# Side-chain swaps in a nanobody modeled against a bacterial acyl carrier protein

The site on this bacterial acyl carrier protein posed a problem of mixed chemistry. Exposed hydrophobic side chains on its helices lay among acidic residues, so a binder had to cover nonpolar surface while accommodating nearby negative charge. All structures and outcomes here were computed, and no effect on binding was tested by experiment.

Target sequence: MKETKQLLKDLKNLISKETGVSREEIALNSHFEEDLNIDTFEFANLMISVEEVFNVEINPEDIEKIKTVQNLLHFLEDNL

Starting nanobody: QVQLQESGGGLVQAGGSLRLSCAASRSIKVILQTNWYRQPPGMQRELVATINFFGTTNYADSVKGRFTISRDRARNTVYLQMNSLKPEDTGVYYCNAFFFNRPQRTIQEYWGQGTQVTVSS

Co-folded model of the target and the binder:
């Protein structure tokens, strides 16, 4: 869908900006730690940025489910 | 304010086992990483084991294969299972944790008070 495609584009841009990972390396099935080499502290800062940019609240239950880019996209789709 | 409390230390014979616990005194919403350190008598504190948010663990070479760090999210507690204990494992064991502070959106670090482990020969 067009709205989902734009959301994914915005999310990839944010991930790249916050972590330095190139957009070309970011896929839906990318695991933040295993595939993108984003450590726990970078991940926490990324979640702070996601909350700010998308104006959402990511609760402990939600964070525990967010391991891949697709997980984060799904969270955003459900909470926007 | 979060406080960490270690427990499970004590006196044990070489070859024995102990399980240390690190429990938060208040509800911790997101624990980013928990570490176990130890301070042998007359020596500097050294990192023993880590478990991060993703469940990835790391160990000091001196404890690999003998110690296991694990987490019980429901009890908000991290454990250090110490098997095949040696006299050189003697020391004060500290837990240390980083967590996400939701109201301020900051990362905060806390230390426990320590628990003594003494391994007799």

Residues were numbered sequentially along each chain, without an antibody numbering scheme. Every swap was made in the nanobody, and each variant was compared with the reference, the best design up to that point.

## p.Phe54Ala

The CDR2 swap p.Phe54Ala was predicted to be deleterious. The ring had rested against the target's Phe32, Glu33, Phe43 and Lys67. With only a methyl group left to fill that space, the complex could not be modeled reliably.

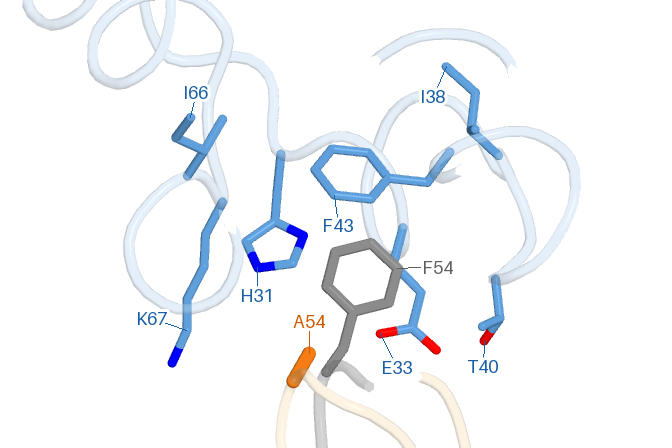
p.Phe54Ala near target Phe43 and Lys67, with the old side chain gray, the new one orange and target residues blue. Here and below, any dashes link polar atoms that lie close in one sampled model; only those that persist from model to model count as bonds in the text.

## p.Phe100Ile

In CDR3, p.Phe100Ile was predicted to be neutral and was not kept. Phenylalanine had contacted target Ile48, whereas isoleucine met Ala44, apparently trading one nonpolar contact for a comparable one.

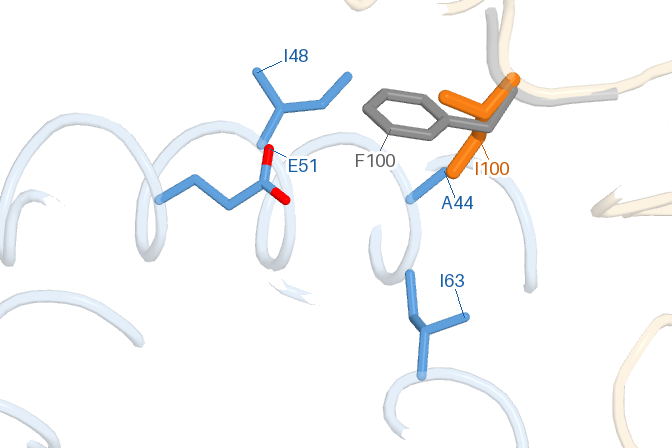
p.Phe100Ile beside target Ala44 and Ile48.

## p.Phe100Leu

The p.Phe100Leu variant ranked higher and became the reference. Leucine preserved the contact with target Ile48. Since the partner was unchanged, the gain may have reflected a better fit of the smaller, flexible side chain.

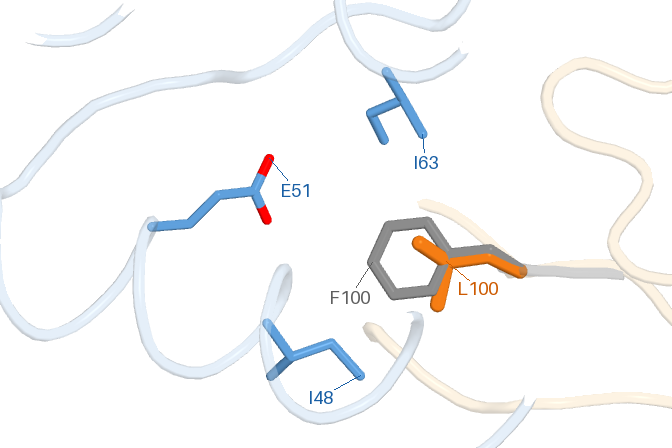
p.Phe100Leu beside target Ile48.

## p.Lys29Arg

In CDR1, p.Lys29Arg left the ranking about level and was set aside. Lysine had only grazed target Pro60, and arginine found no stable partner, suggesting that this position contributed little.

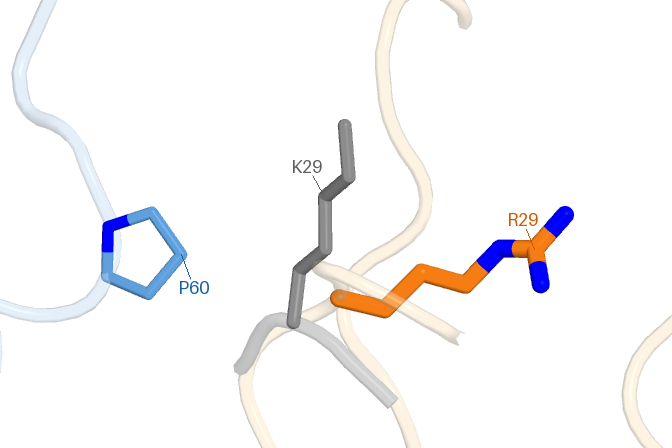
p.Lys29Arg near target Pro60.

## p.Phe53Arg

The CDR2 swap p.Phe53Arg was predicted to be strongly deleterious. Phenylalanine had lain against target Phe43, Ile63 and Glu64, and arginine yielded no dependable model. A charged group probably suited this largely nonpolar patch poorly, even with a glutamate nearby.

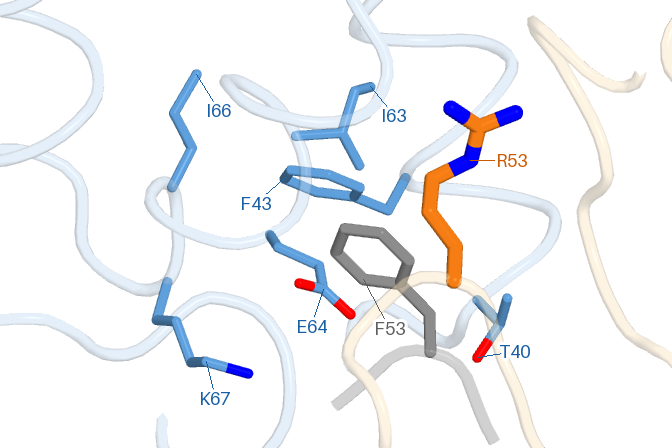
p.Phe53Arg among target Phe43, Ile63 and Glu64.

## p.Asn52His

The predicted effect of p.Asn52His in CDR2 was neutral, so asparagine stayed. Its hydrogen bond to target Glu33 gave way to a glancing contact with Thr40. In possible compensation, nanobody Gln33 reached target Phe41, and the backbone of nanobody Phe53 hydrogen-bonded to target Thr40.

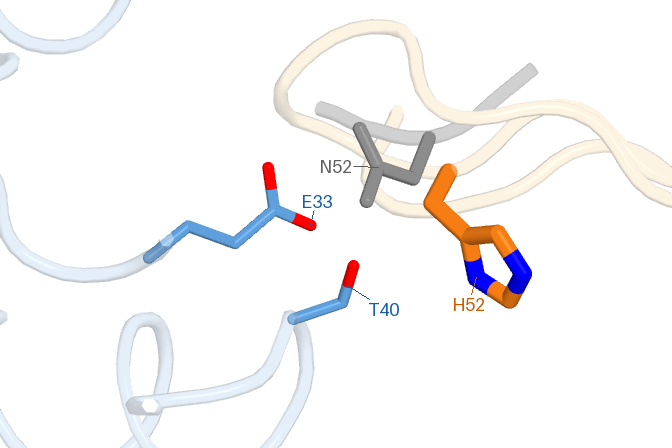
p.Asn52His near target Glu33 and Thr40.

## p.Leu100Val

With p.Leu100Val, the design ranked far lower. Leucine had reached target Ile48, but the valine variant could not be placed with confidence. Because isoleucine, also branched near the backbone, had been tolerated, insufficient length was the likelier cause.

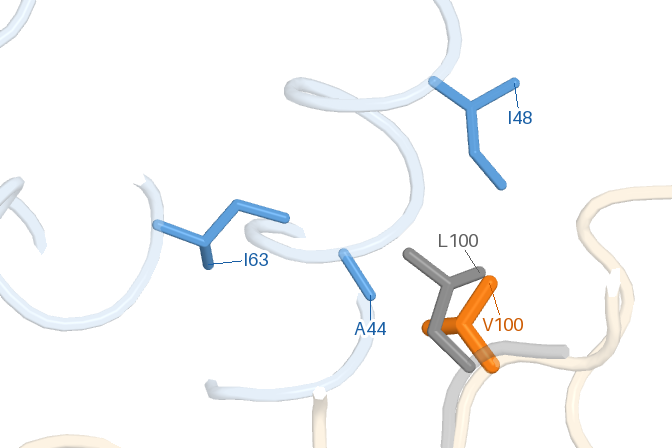
p.Leu100Val near target Ala44 and Ile48, with the variant laid onto the earlier pose.

## p.Phe53Glu

The p.Phe53Glu variant ranked lower. Glutamate retained target Ile63 but lost Phe43 and Glu64, whose like charge may have repelled it. The nanobody shifted, and its Val30 left target Pro60 and Ile63 for Ala44.

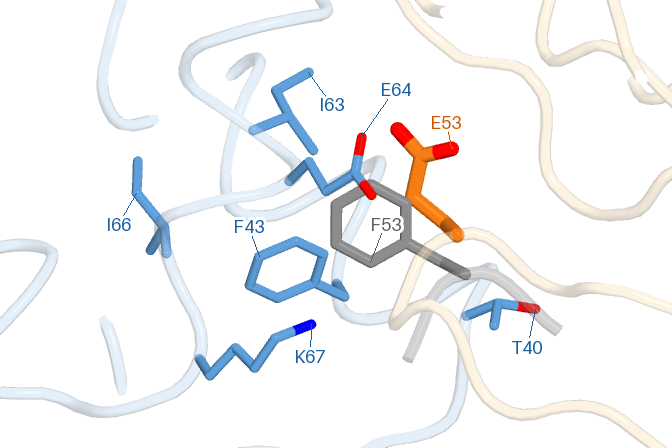
p.Phe53Glu among target Phe43, Ile63 and Glu64.

## p.Phe53Ser

A deleterious effect was predicted for p.Phe53Ser. Serine gave up the ring's contacts with target Phe43, Ile63 and Glu64 and merely brushed Thr40. Nanobody Asn52 and Phe54 also met that threonine, evidently without making up for the lost packing.

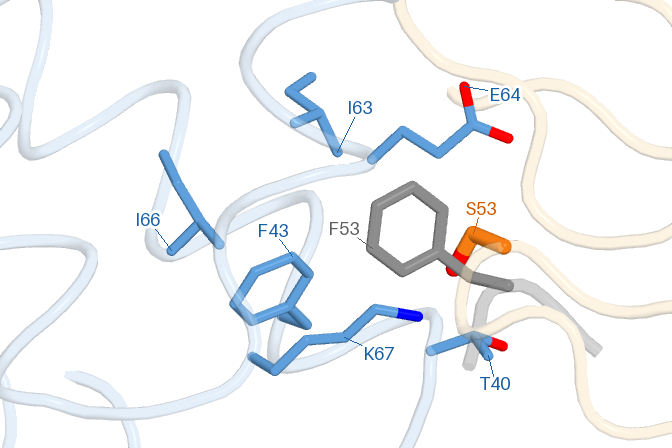
p.Phe53Ser near target Thr40, Phe43 and Ile63.

## p.Phe54Gly

The swap p.Phe54Gly ranked lower. The ring's packing against target His31, Phe32, Glu33, Phe43 and Lys67 was reduced to faint contacts. The binder moved, gaining a salt bridge from its Arg71 to target Glu64 but losing its Val30 contacts with Pro60 and Ile63. As with alanine, missing bulk was the probable cause.

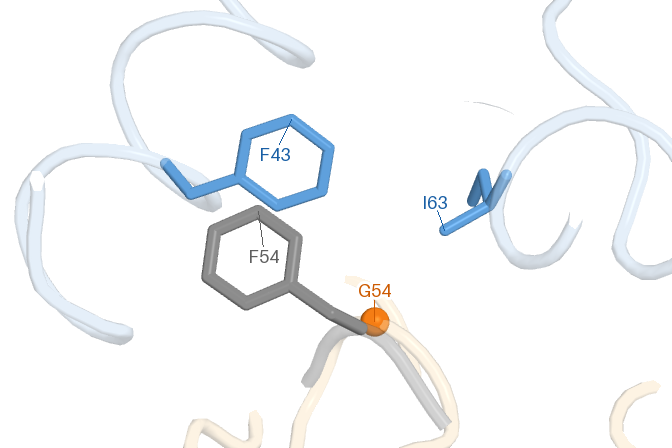
p.Phe54Gly near target Phe43 and Ile63, with the old binder laid onto the new pose.

## p.Thr56Tyr

In CDR2, p.Thr56Tyr was predicted to be highly deleterious. Threonine had hydrogen-bonded to target Glu33, and no credible complex emerged with tyrosine. Its hydroxyl, at the far end of a bulky ring, was presumably misplaced for that bond.

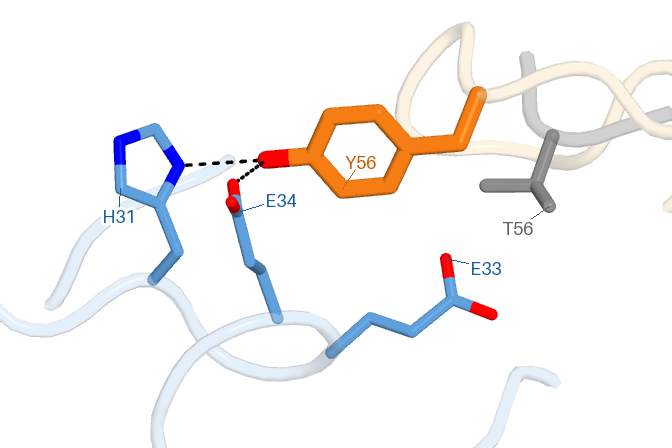
p.Thr56Tyr near target His31, Glu33 and Glu34.

## p.Ile107Leu

The CDR3 variant p.Ile107Leu ranked much lower. Isoleucine had fitted against target Phe41 and Ala44, while its isomer left the binding arrangement uncertain. Size and polarity hardly changed, which pointed to the position of the branch.

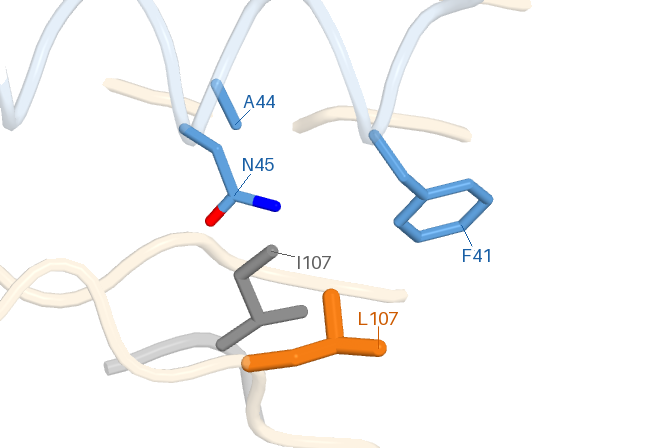
p.Ile107Leu near target Phe41 and Ala44, with the variant laid onto the earlier pose.

## p.Ile28Ser

The CDR1 swap p.Ile28Ser was predicted to be beneficial and joined Leu100 in the reference. Isoleucine had made no lasting target contact, and serine only skimmed target Pro60, so the contacts did not explain the gain.

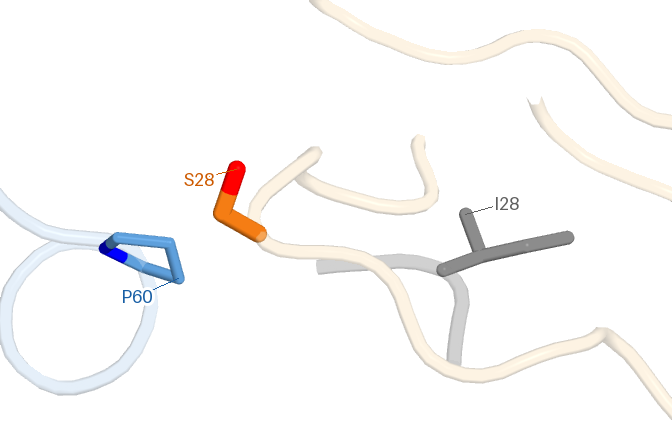
p.Ile28Ser near target Pro60, with the old binder laid onto the new pose.

## p.Ser28Arg

The p.Ser28Arg variant ranked far lower. Arginine replaced serine's light touch on target Pro60 with a salt bridge to Glu57, while nanobody Phe53 lost contact with target Lys67. These changes hardly accounted for so large a drop, but showed that a new ion pair need not help.

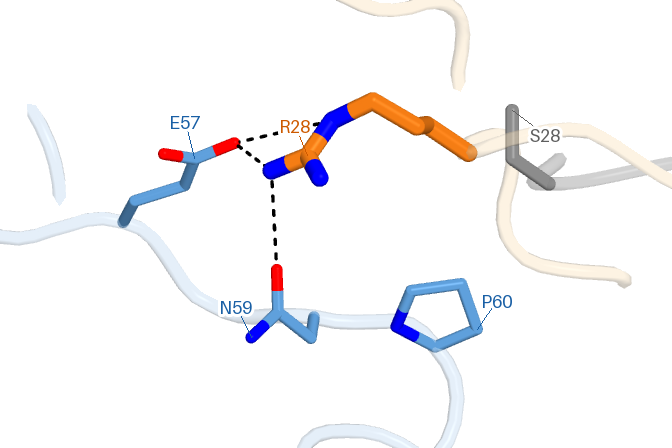
p.Ser28Arg near target Glu57 and Pro60.

## p.Phe98Leu

In CDR3, p.Phe98Leu was predicted to be strongly deleterious. Leucine still contacted target Phe41, but nanobody Phe53 lost target Thr40 and Lys67, and nanobody Arg105 lost its salt bridge to target Glu51. The aromatic ring may have helped seat the wider interface.

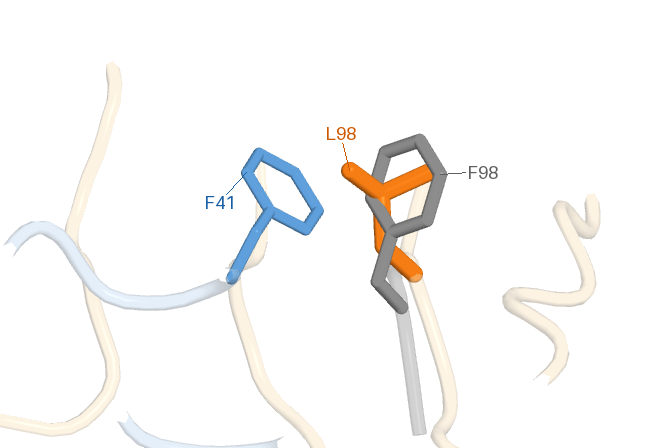
p.Phe98Leu beside target Phe41.

## p.Leu32Arg

The CDR1 swap p.Leu32Arg ranked far lower. Leucine had covered target Thr40 and Ala44, and the arginine variant gave no trustworthy model. This compact, uncharged surface probably offered neither room nor a partner for a long cationic side chain.

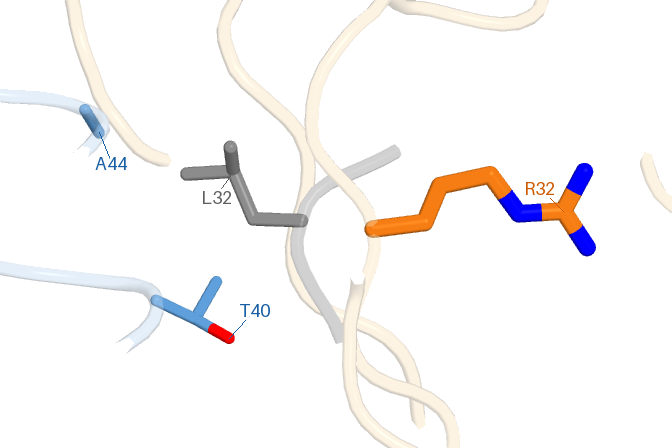
p.Leu32Arg beside target Thr40 and Ala44.

## p.Leu32Val

A large deleterious effect was predicted for p.Leu32Val. Valine kept target Ala44, added Phe41 and formed a backbone hydrogen bond to Thr40. However, the binder shifted, its Val30 leaving target Pro60 and Ile63 and its Phe53 leaving Glu64. Leucine's length appeared to set the spacing between the proteins.

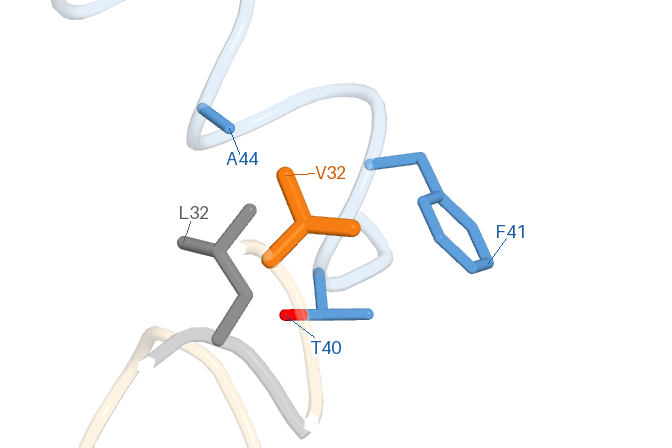
p.Leu32Val beside target Thr40, Phe41 and Ala44.

## p.Phe53Asn

With p.Phe53Asn, the design ranked lower. Asparagine hydrogen-bonded to target Thr40 but surrendered the ring's packing against Phe43, Ile63, Glu64 and Lys67. The nanobody moved, and its Arg105 lost the salt bridge to target Glu51. Polar bonding seemed a poor substitute for nonpolar coverage here.

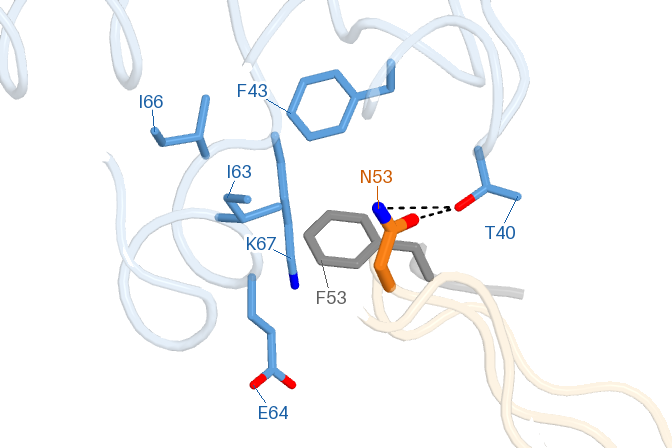
p.Phe53Asn near target Thr40, Phe43 and Ile63.

## p.Arg102Met

The CDR3 swap p.Arg102Met was predicted to be strongly beneficial and was retained. Arginine had formed a salt bridge with target Glu51 and a hydrogen bond to the backbone of Ile58. Methionine instead nestled among target Met47, Ile48, Glu51, Ile58 and Ile63, and nanobody Leu100 additionally reached target Ala44. Burying this mostly hydrophobic surface apparently outweighed the lost polar bonds.

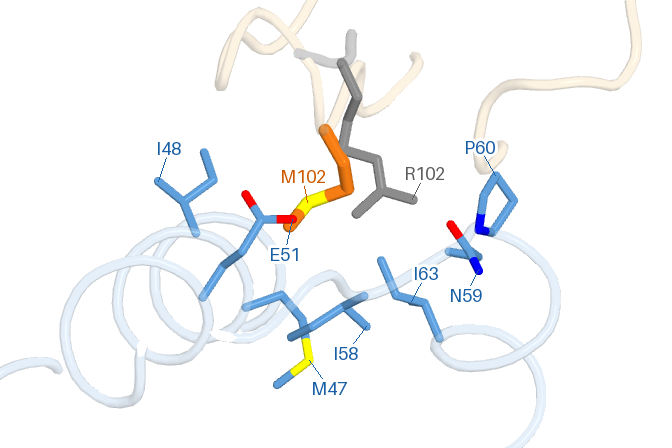
p.Arg102Met among target Met47, Ile48, Glu51, Ile58 and Ile63.

## The resulting design

The best design carried p.Ile28Ser + p.Phe100Leu + p.Arg102Met. It ranked far higher than the starting nanobody, and its interface was predicted with confidence.

Final nanobody: QVQLQESGGGLVQAGGSLRLSCAASRSSKVILQTNWYRQPPGMQRELVATINFFGTTNYADSVKGRFTISRDRARNTVYLQMNSLKPEDTGVYYCNAFFLNMPQRTIQEYWGQGTQVTVSS

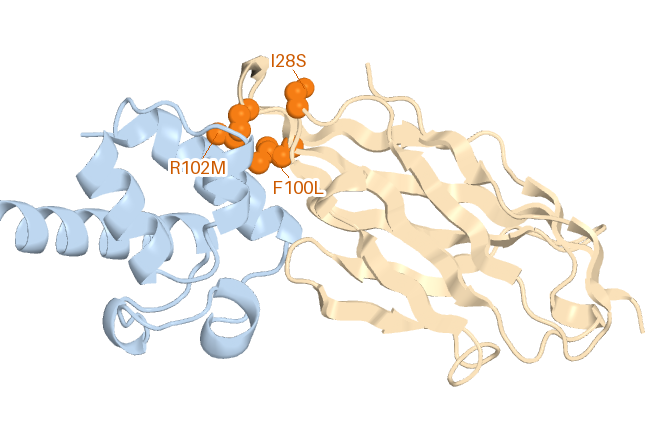
The final complex, with the target pale blue, the binder pale orange and the side chains that differ from the start as orange spheres.

## What the predictions favored

The predictions favored well-fitted hydrophobic side chains at the center of the site. The nanobody's aromatic Phe53 and Phe54 covered the surface around target Phe43, and its Phe98 and Ile107 engaged target Phe41. Leucine suited binder position 32, over target Thr40 and Ala44, and position 100, over Ala44 and Ile48. A flexible, nonpolar methionine at binder position 102 suited the patch around target Met47, Ile58 and Ile63.

Polar contacts complemented this core. The binder's small Thr56 hydrogen-bonded to target Glu33, while its Arg73 paired with target Glu64 and its Arg105 with Glu51 and Glu52, although neither arginine was varied. Serine was preferred at binder position 28, and positions 29 and 52 tolerated the swaps tried.

The models disfavored charged or small polar residues at binder position 53, loss of the ring at 54 or 98, and a bulky ring at 56. Even conservative swaps were costly when they shortened Leu32 or Leu100 or moved the branch of Ile107. Although the target was acidic, no added arginine improved the ranking, and the predictions favored matching the shape of its nonpolar surface over adding positive charge.